Designing a nanobody against a Bacteroidota protein

A phenylalanine on one of the target's helices sits at the heart of this site, ringed by side chains of the starting nanobody. The target is a Regulator of ribonuclease activity B domain-containing protein from Bacteroidota. All structures and changes in binding described here come from computation, not measurement.

Target sequence: MQTDLTQLKSIFIKMNEDGFDTKSSLKWSFYFIDTRKDKLELLFRELKDYNYVIEKFDFNKDDEWVLQVSKIDSLTPEKLHKRNIAFNELADFYDAKLYDGWDVEKL

Starting nanobody: QLQLVESGGGLVQAGGSLRLSCTASGSTYSMGWFRQGPGKEREFVAYIRWSSGSTYYADSVKGRFTISRDNAKNTLYLQMNSLKSEDTAVYYCAAVDADIPFLVVWGKGTRVTVSS

Structure prediction before any mutation:
């Protein structure tokens, strides 16, 4: 996933304009993709130790597994940027196809 | 910060064997080996989950390479048997830090050359 701090700061401004309180706790989701389920299961074992939970773990129409994990967290653009860099590296370590990105929802 | 030191690279004849070592300066969740051949992108070779000893291998090395660990020495090994010219690469040790969430650390690499 490409990550740029200036873009994230702009996104957070728009989120606040759209009614998200980015200073509060929100439910943040993160997406990992691979053709093999077992690689994503191993990656999740580490995320579980840091209180991430599976929101969805399905095989899609493109013959890929999509792992959606979530955590209730209070993130800033700087923290999310660091998280995106770290999750790209983590996907590479576990030989996953990619870290596909993030989204957020109100509690 | 976690540091990794690889050793054991060298020149070996095709069909031969070589063992790589990587010593970690701290606690890890997982450690693994990657390699980068001439003109190629870095590719996954194998990893081991440190606590359980569970292993995973790339298809290209299954049955020829064995990843293992020595807990007392905090050392990762890669036993490479039946070496082929296409195994020629710089081999990198990598680890997931156990104390800093999601931090992946890379070694400097050790060169393996397989001559025909």
């Amino acid at each position: 996933m490409q990550t740029d701090l200036t873009q994230l700061k702009s996104i957070f401004i728009k989120m606040n304009e759209d009614g998200f309180d980015t200073k509060s706790s929100l439910k943040w989701s993160f997406y990992f993709i691979d053709t093999r389920k077992d690689k994503l299961e191993l990656l999740f074992r580490e995320l579980k130790d840091y209180n991430y939970v599976i929101e969805k773990f399905d095989f899609n129409k493109d013959d890929e597994w999509v792992l959606q994990v979530s955590k209730i967290d209070s993130l800033t653009p700087e923290k999310l940027h660091k998280r995106n860099i770290a999750f790209n590296e983590l996907a590479d370590f576990y030989d996953a196809k990619l870290y596909d990105g993030w989204d957020v929802e109100k509690l | 910060q976690l540091q990794l030191v690889e050793s054991g690279g060298g020149l070996v004849q095709a069909g031969g064997s070589l063992r790589l070592s990587c010593t970690a300066s701290g606690s890890t969740y997982s450690m693994g080996w990657f390699r980068q051949g001439p003109g190629k992108e870095r590719e996954f070779v194998a990893y081991i989950r440190w606590s359980s000893g569970s292993t995973y291998y790339a298809d290209s090395v299954k049955g020829r390479f064995t990843i293992s660990r020595d807990n007392a020495k905090n050392t990762l090994y890669l036993q490479m048997n039946s070496l082929k010219s296409e195994d020629t690469a710089v081999y990198y040790c990598a680890a997931v830090d156990a104390d800093i969430p999601f931090l992946v650390v890379w070694g400097k690499g050790t060169r393996v050359t397989v001559s025909s």

Numbering runs sequentially along each chain, without an antibody scheme. The central phenylalanine is target F93, and the site also includes the target's hydrophobic L42, Y50, L90 and Y94 and its charged R45, D49 and E89. Each design is built on and compared with the incumbent, the best design so far.

Design 1. Which way does predicted affinity move with R to F at position 49 and Y to W at position 56 of the binder? Prediction: Upward. Binder R49 lies against target R45, whereas F49 also reaches L42 and Y94, plausibly a better match for this hydrophobic patch. Binder W56 gives up the tyrosine's hydrogen bond to target R36 but adds contact with D38 and L42. Neither substitution can be credited alone, and both carry forward.

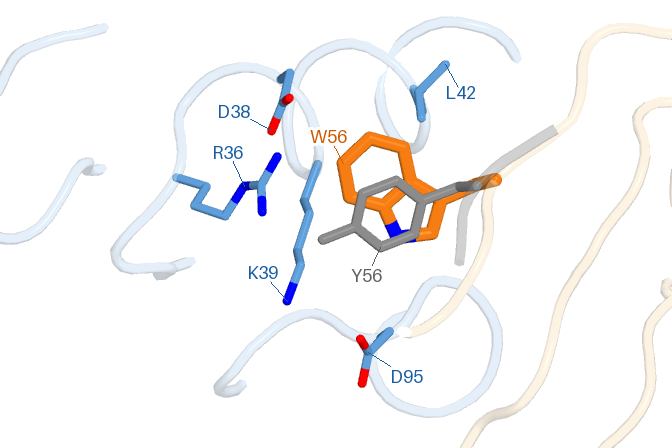
Y to W at position 56, with the old side chain in gray, the new one in orange, and target residues including R36, K39 and L42 in blue. Each close-up shows one of several predicted models, with close polar atoms joined by dashes; the text follows the consensus of the predictions, so the two can differ.

Design 2. Where does W to N at position 56 belong: stronger binder, weaker binder or no change? Prediction: Stronger binder. The tryptophan touches target R36, D38, K39 and L42, while the small, polar asparagine meets only L42. The contacts do not explain the gain, though it suggests that bulk is unnecessary here. N56 joins F49 in the incumbent.

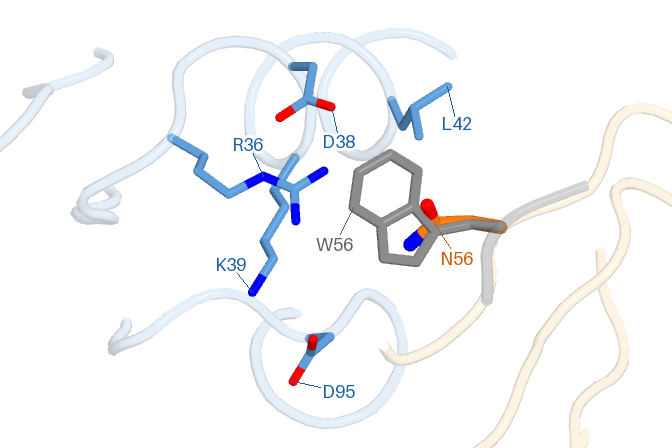
W to N at position 56, near target R36, D38, K39 and L42.

Design 3. Do Y to F at position 29 and F to Y at position 49 improve or worsen modelled binding? Prediction: They worsen it greatly. Without its hydroxyl, binder residue 29 loses hydrogen bonds to target D49 and the backbone of R45, although it now touches Y50. Binder Y49 gains a hydrogen bond to target R45, while binder F102 loses target L90. The missing bonds are a plausible cause, but neither substitution is isolated. The incumbent stays.

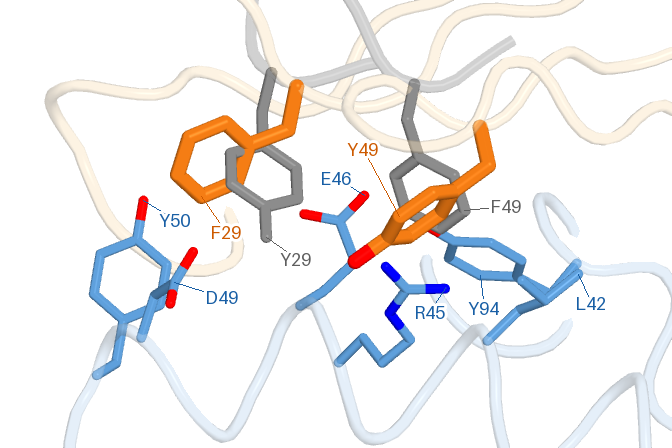
Y to F at position 29 and F to Y at position 49, with target R45, E46 and D49.

Design 4. In which direction do S to A at position 30 and P to E at position 101 send the computed affinity? Prediction: Downward. Binder S30 touches target F93 and hydrogen-bonds to Y94, and alanine keeps only the F93 contact. Binder E101 rests on target Y50 as the proline does, but binder A98 loses its backbone hydrogen bond to Y50, and binder V96 parts from target L90 and Y94. Either substitution could be responsible, and neither is kept.

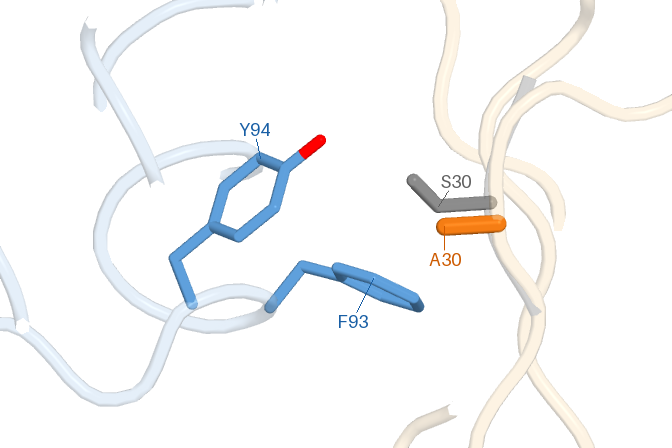
S to A at position 30, beside target F93 and Y94.

Design 5. Does S to A at position 30, on its own, count as a stronger binder, a weaker binder or no change? Prediction: A much weaker binder. Alanine lacks the hydroxyl that bonds to target Y94, but the nanobody cannot be placed reliably, so there are no new contacts to establish a cause. The incumbent keeps S30.

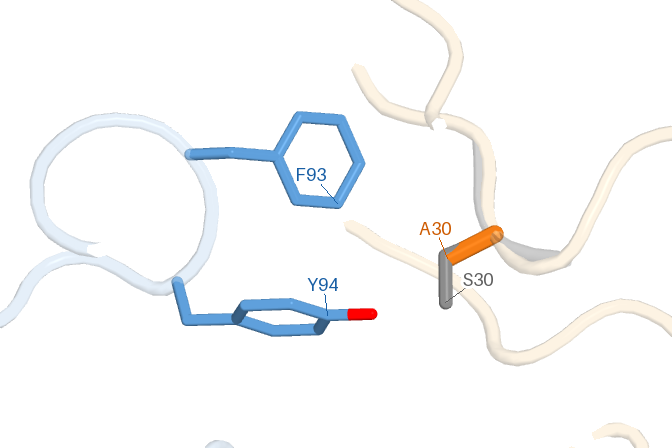
S to A at position 30, overlaid on the earlier design's pose, with target F93 and Y94.

Design 6. Is binding expected to improve or worsen with F to K at position 49 and V to T at position 96? Prediction: It worsens sharply. In the incumbent, F49 lies against target L42, R45 and Y94, and binder V96 against target L90, F93 and Y94. The variant has no dependable modelled arrangement. A positive charge beside R45 and a hydroxyl in a hydrophobic cluster may both be unwelcome. Both substitutions are dropped.

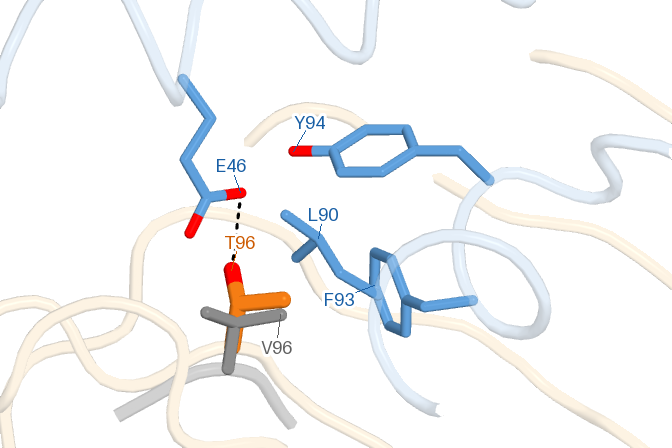
V to T at position 96, among target L90, F93 and Y94.

Design 7. Where does predicted affinity go with S to D at position 30 and V to M at position 104? Prediction: Far downward. Binder S30 sits against target F93 and Y94, and binder V104 against target E89 and F93. Where their replacements would lie is uncertain. Burying a carboxylate against aromatic rings could be costly, as could fitting in the longer methionine. The incumbent stands.

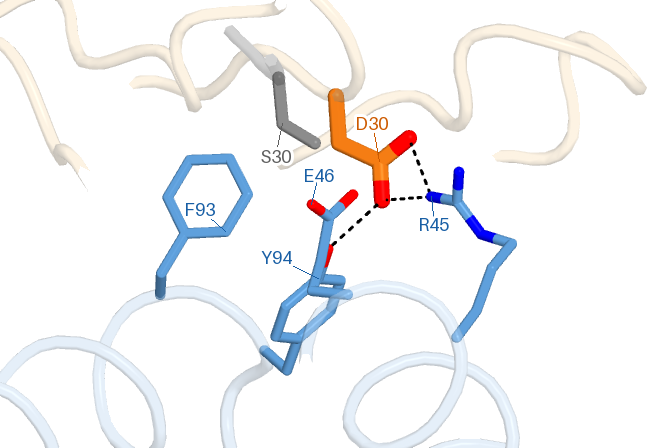
S to D at position 30, near target E46, F93 and Y94.

Design 8. Which bin suits S to D at position 52 together with S to Y at position 54: stronger binder, weaker binder or no change? Prediction: Stronger binder. Binder S52 only grazes target R45, whereas D52 forms a salt bridge with it. Binder residue 54 trades a hydrogen bond to R45 for contact with target L42. Charge pairing and hydrophobic cover may both contribute, and the two substitutions enter the incumbent together.

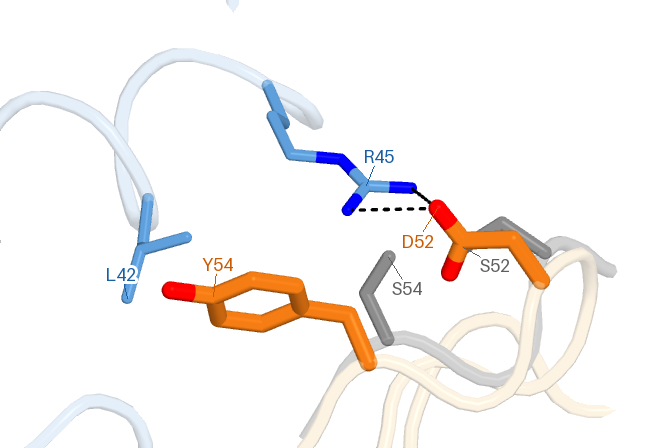
S to D at position 52 and S to Y at position 54, with target L42 and R45.

Design 9. Do Y to T at position 47 and D to T at position 52 help or harm computed binding? Prediction: They harm it severely. Binder Y47 spans target F93 and Y94, but the shorter threonine reaches only F93. Uncharged T52 on the binder cannot keep the salt bridge and hardly meets target R45. Either loss could matter, and the incumbent is unchanged.

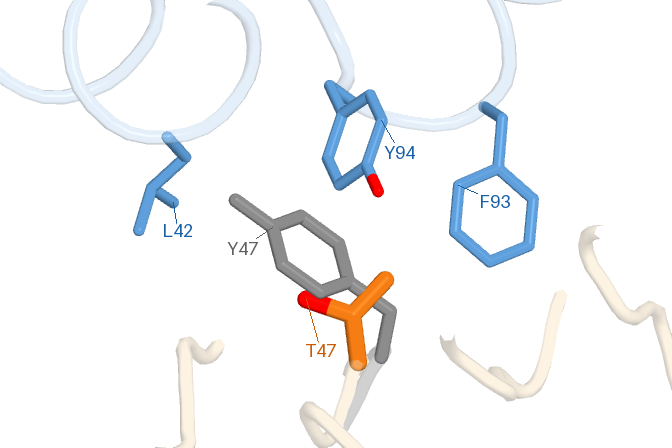
Y to T at position 47, near target L42, F93 and Y94.

Design 10. With binder D52 and Y54 now in place, which way does modelled affinity move with S to A at position 30? Prediction: Nowhere; it stays about level. Alanine keeps target F93 but loses the hydrogen bond to Y94, and binder V96 loses target L90 and Y94. The contrast with design 5 suggests that the serine's value depends on the rest of the interface, with D52 and Y54 perhaps cushioning its loss. The incumbent retains S30.

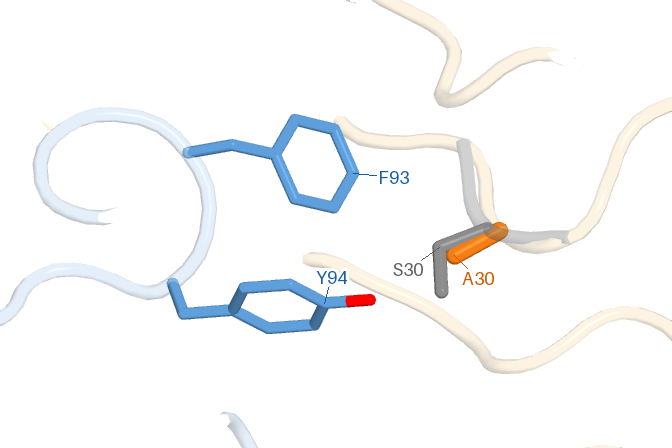
S to A at position 30, next to target F93 and Y94.

Design 11. How does Y to N at position 47 sort: stronger binder, weaker binder or no change? Prediction: Weaker binder. The tyrosine rests against target F93 and Y94, which asparagine merely brushes, and binder S30 and V96 also lose their packing against Y94. This lone substitution suggests that the large ring helps hold the aromatic cluster together. Y47 stays.

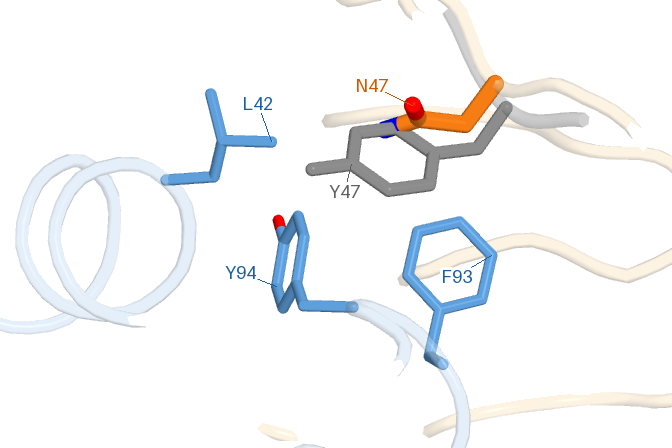
Y to N at position 47, with target L42, F93 and Y94.

Design 12. Does S to W at position 30 improve or worsen predicted binding? Prediction: It worsens it by a wide margin. Serine fits closely against target F93 and Y94, where a tryptophan probably has too little room. Crowding is only an inference, since no trustworthy placement emerges for the variant. It is discarded.

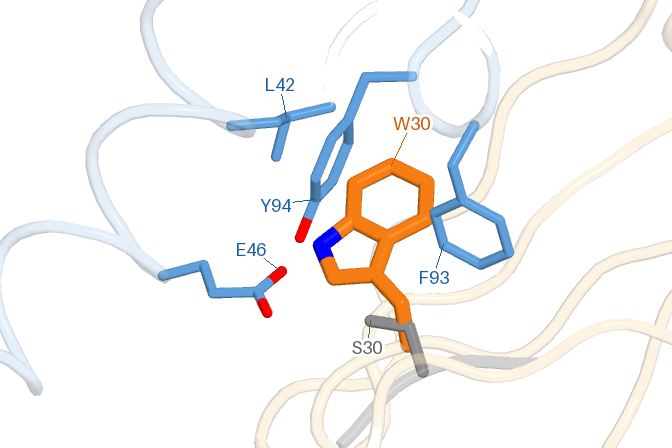
S to W at position 30, near target L42, E46, F93 and Y94.

Design 13. In which direction is affinity expected to shift with P to K at position 101 and V to T at position 104? Prediction: Steeply downward. Binder K101 keeps the proline's contact with target Y50 but brings positive charge close to target K71 and R83. Binder V104 nestles against target E89, L90 and F93, while threonine only skims E89 and F93. Binder V96 also loses L90. Repulsion and looser packing may share the blame, and the incumbent holds.

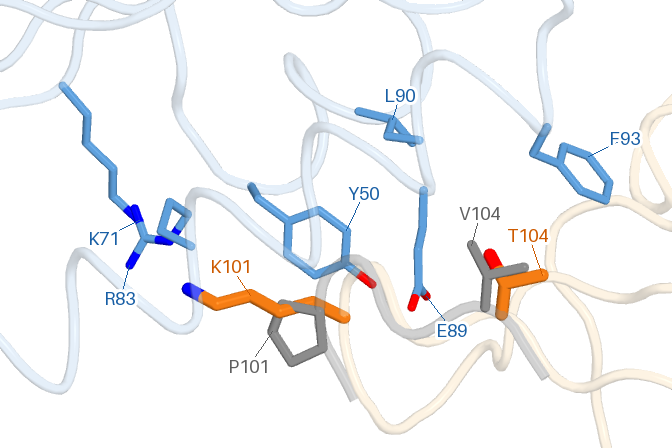
P to K at position 101 and V to T at position 104, with target Y50, K71, R83, E89 and F93.

Design 14. Do P to Y at position 101 and F to Y at position 102 make a stronger binder, a weaker binder or no difference? Prediction: A far weaker binder. Binder Y101 adds contact with target R83 and a hydrogen bond to Y52. However, binder F102 fills a pocket lined by target E46, L47, Y50, Y52, R83, F87 and L90, and tyrosine there loses E46, R83 and L90 while gaining A86. The largely hydrophobic pocket may tolerate a hydroxyl poorly, or the loop may need proline's stiffness. Neither substitution is kept.

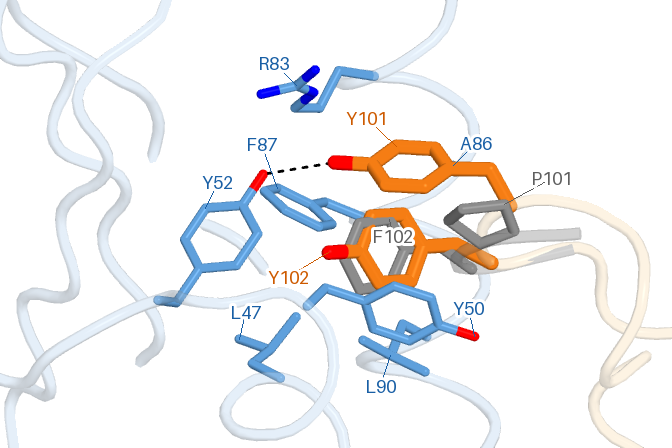
P to Y at position 101 and F to Y at position 102, among target Y50, Y52, R83, F87 and L90.

Design 15. Is modelled binding better or worse with S to I at position 30 and D to P at position 52? Prediction: Much worse. Isoleucine cannot make the serine's hydrogen bond to target Y94, nor proline the aspartate's salt bridge to target R45. Added bulk and a constrained backbone may also matter, but the variant's position is too uncertain to tell. The incumbent remains.

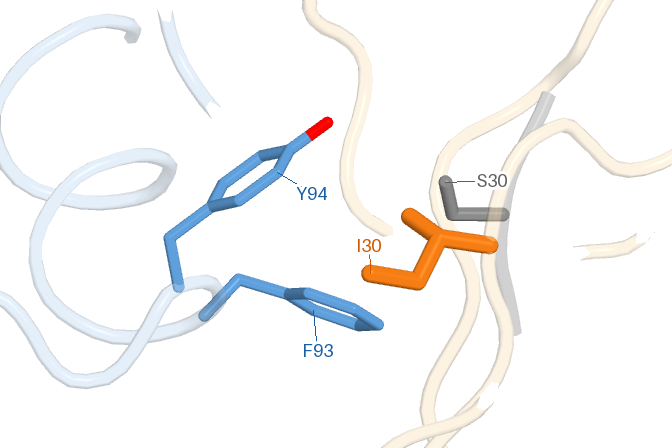
S to I at position 30, beside target F93 and Y94.

Design 16. Which way do S to Y at position 30 and Y to D at position 47 take the computed affinity? Prediction: A long way down. Both original binder residues lean on target F93 and Y94, and the variant yields no reliable complex. Tyrosine may crowd position 30, while aspartate swaps a ring for a charge beside a hydrophobic surface. Both are set aside.

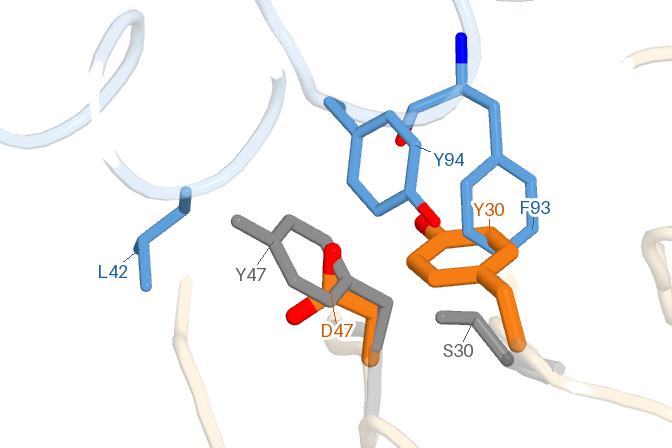
S to Y at position 30 and Y to D at position 47, overlaid on the earlier design's pose, with target L42, F93 and Y94.

The best overall is design 8, predicted to bind far better than the starting nanobody, with a confidently modelled interface. It carries R to F at position 49, S to D at position 52, S to Y at position 54 and Y to N at position 56.

Final nanobody: QLQLVESGGGLVQAGGSLRLSCTASGSTYSMGWFRQGPGKEREFVAYIFWSDGYTNYADSVKGRFTISRDNAKNTLYLQMNSLKSEDTAVYYCAAVDADIPFLVVWGKGTRVTVSS

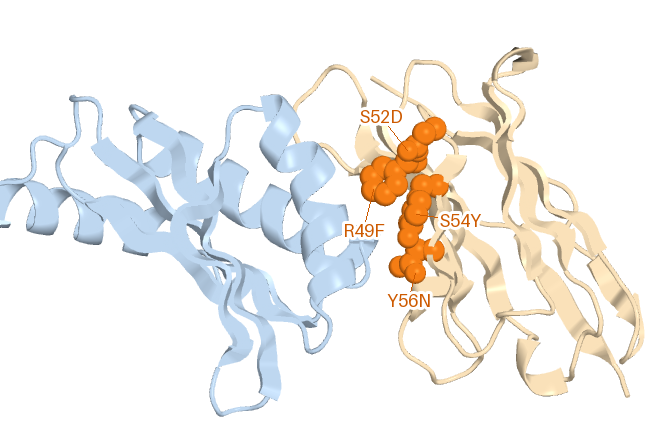
The whole final complex, with the target in pale blue, the binder in pale orange and the side chains that differ from the start as orange spheres.

What does this target want from a binder? The predictions favor hydrophobic cover around target F93 and Y94, supplied by the binder's aromatic Y47 and nonpolar V96 and V104, with F34 and A94 alongside. Binder position 30 does best small. Serine is the safest choice, alanine is tolerated only with D52 and Y54 present, and every design with a larger residue there fares much worse. Nearby, the favored designs keep binder P101 against target Y50 and binder F102 in the pocket around target L47, F87 and L90.

Around target L42 and R45, the predictions favor aromatic rings at binder positions 49 and 54, an acid at 52, and asparagine over tryptophan at 56. The best design also keeps the hydrogen bonds from binder Y29 to target R45 and D49, and from binder W106 to target E89. Much of the evidence comes from paired substitutions, but it points away from short polar side chains in place of hydrophobic ones around target F93, a hydroxyl on binder residue 102, and positive charge near target R45, K71 or R83.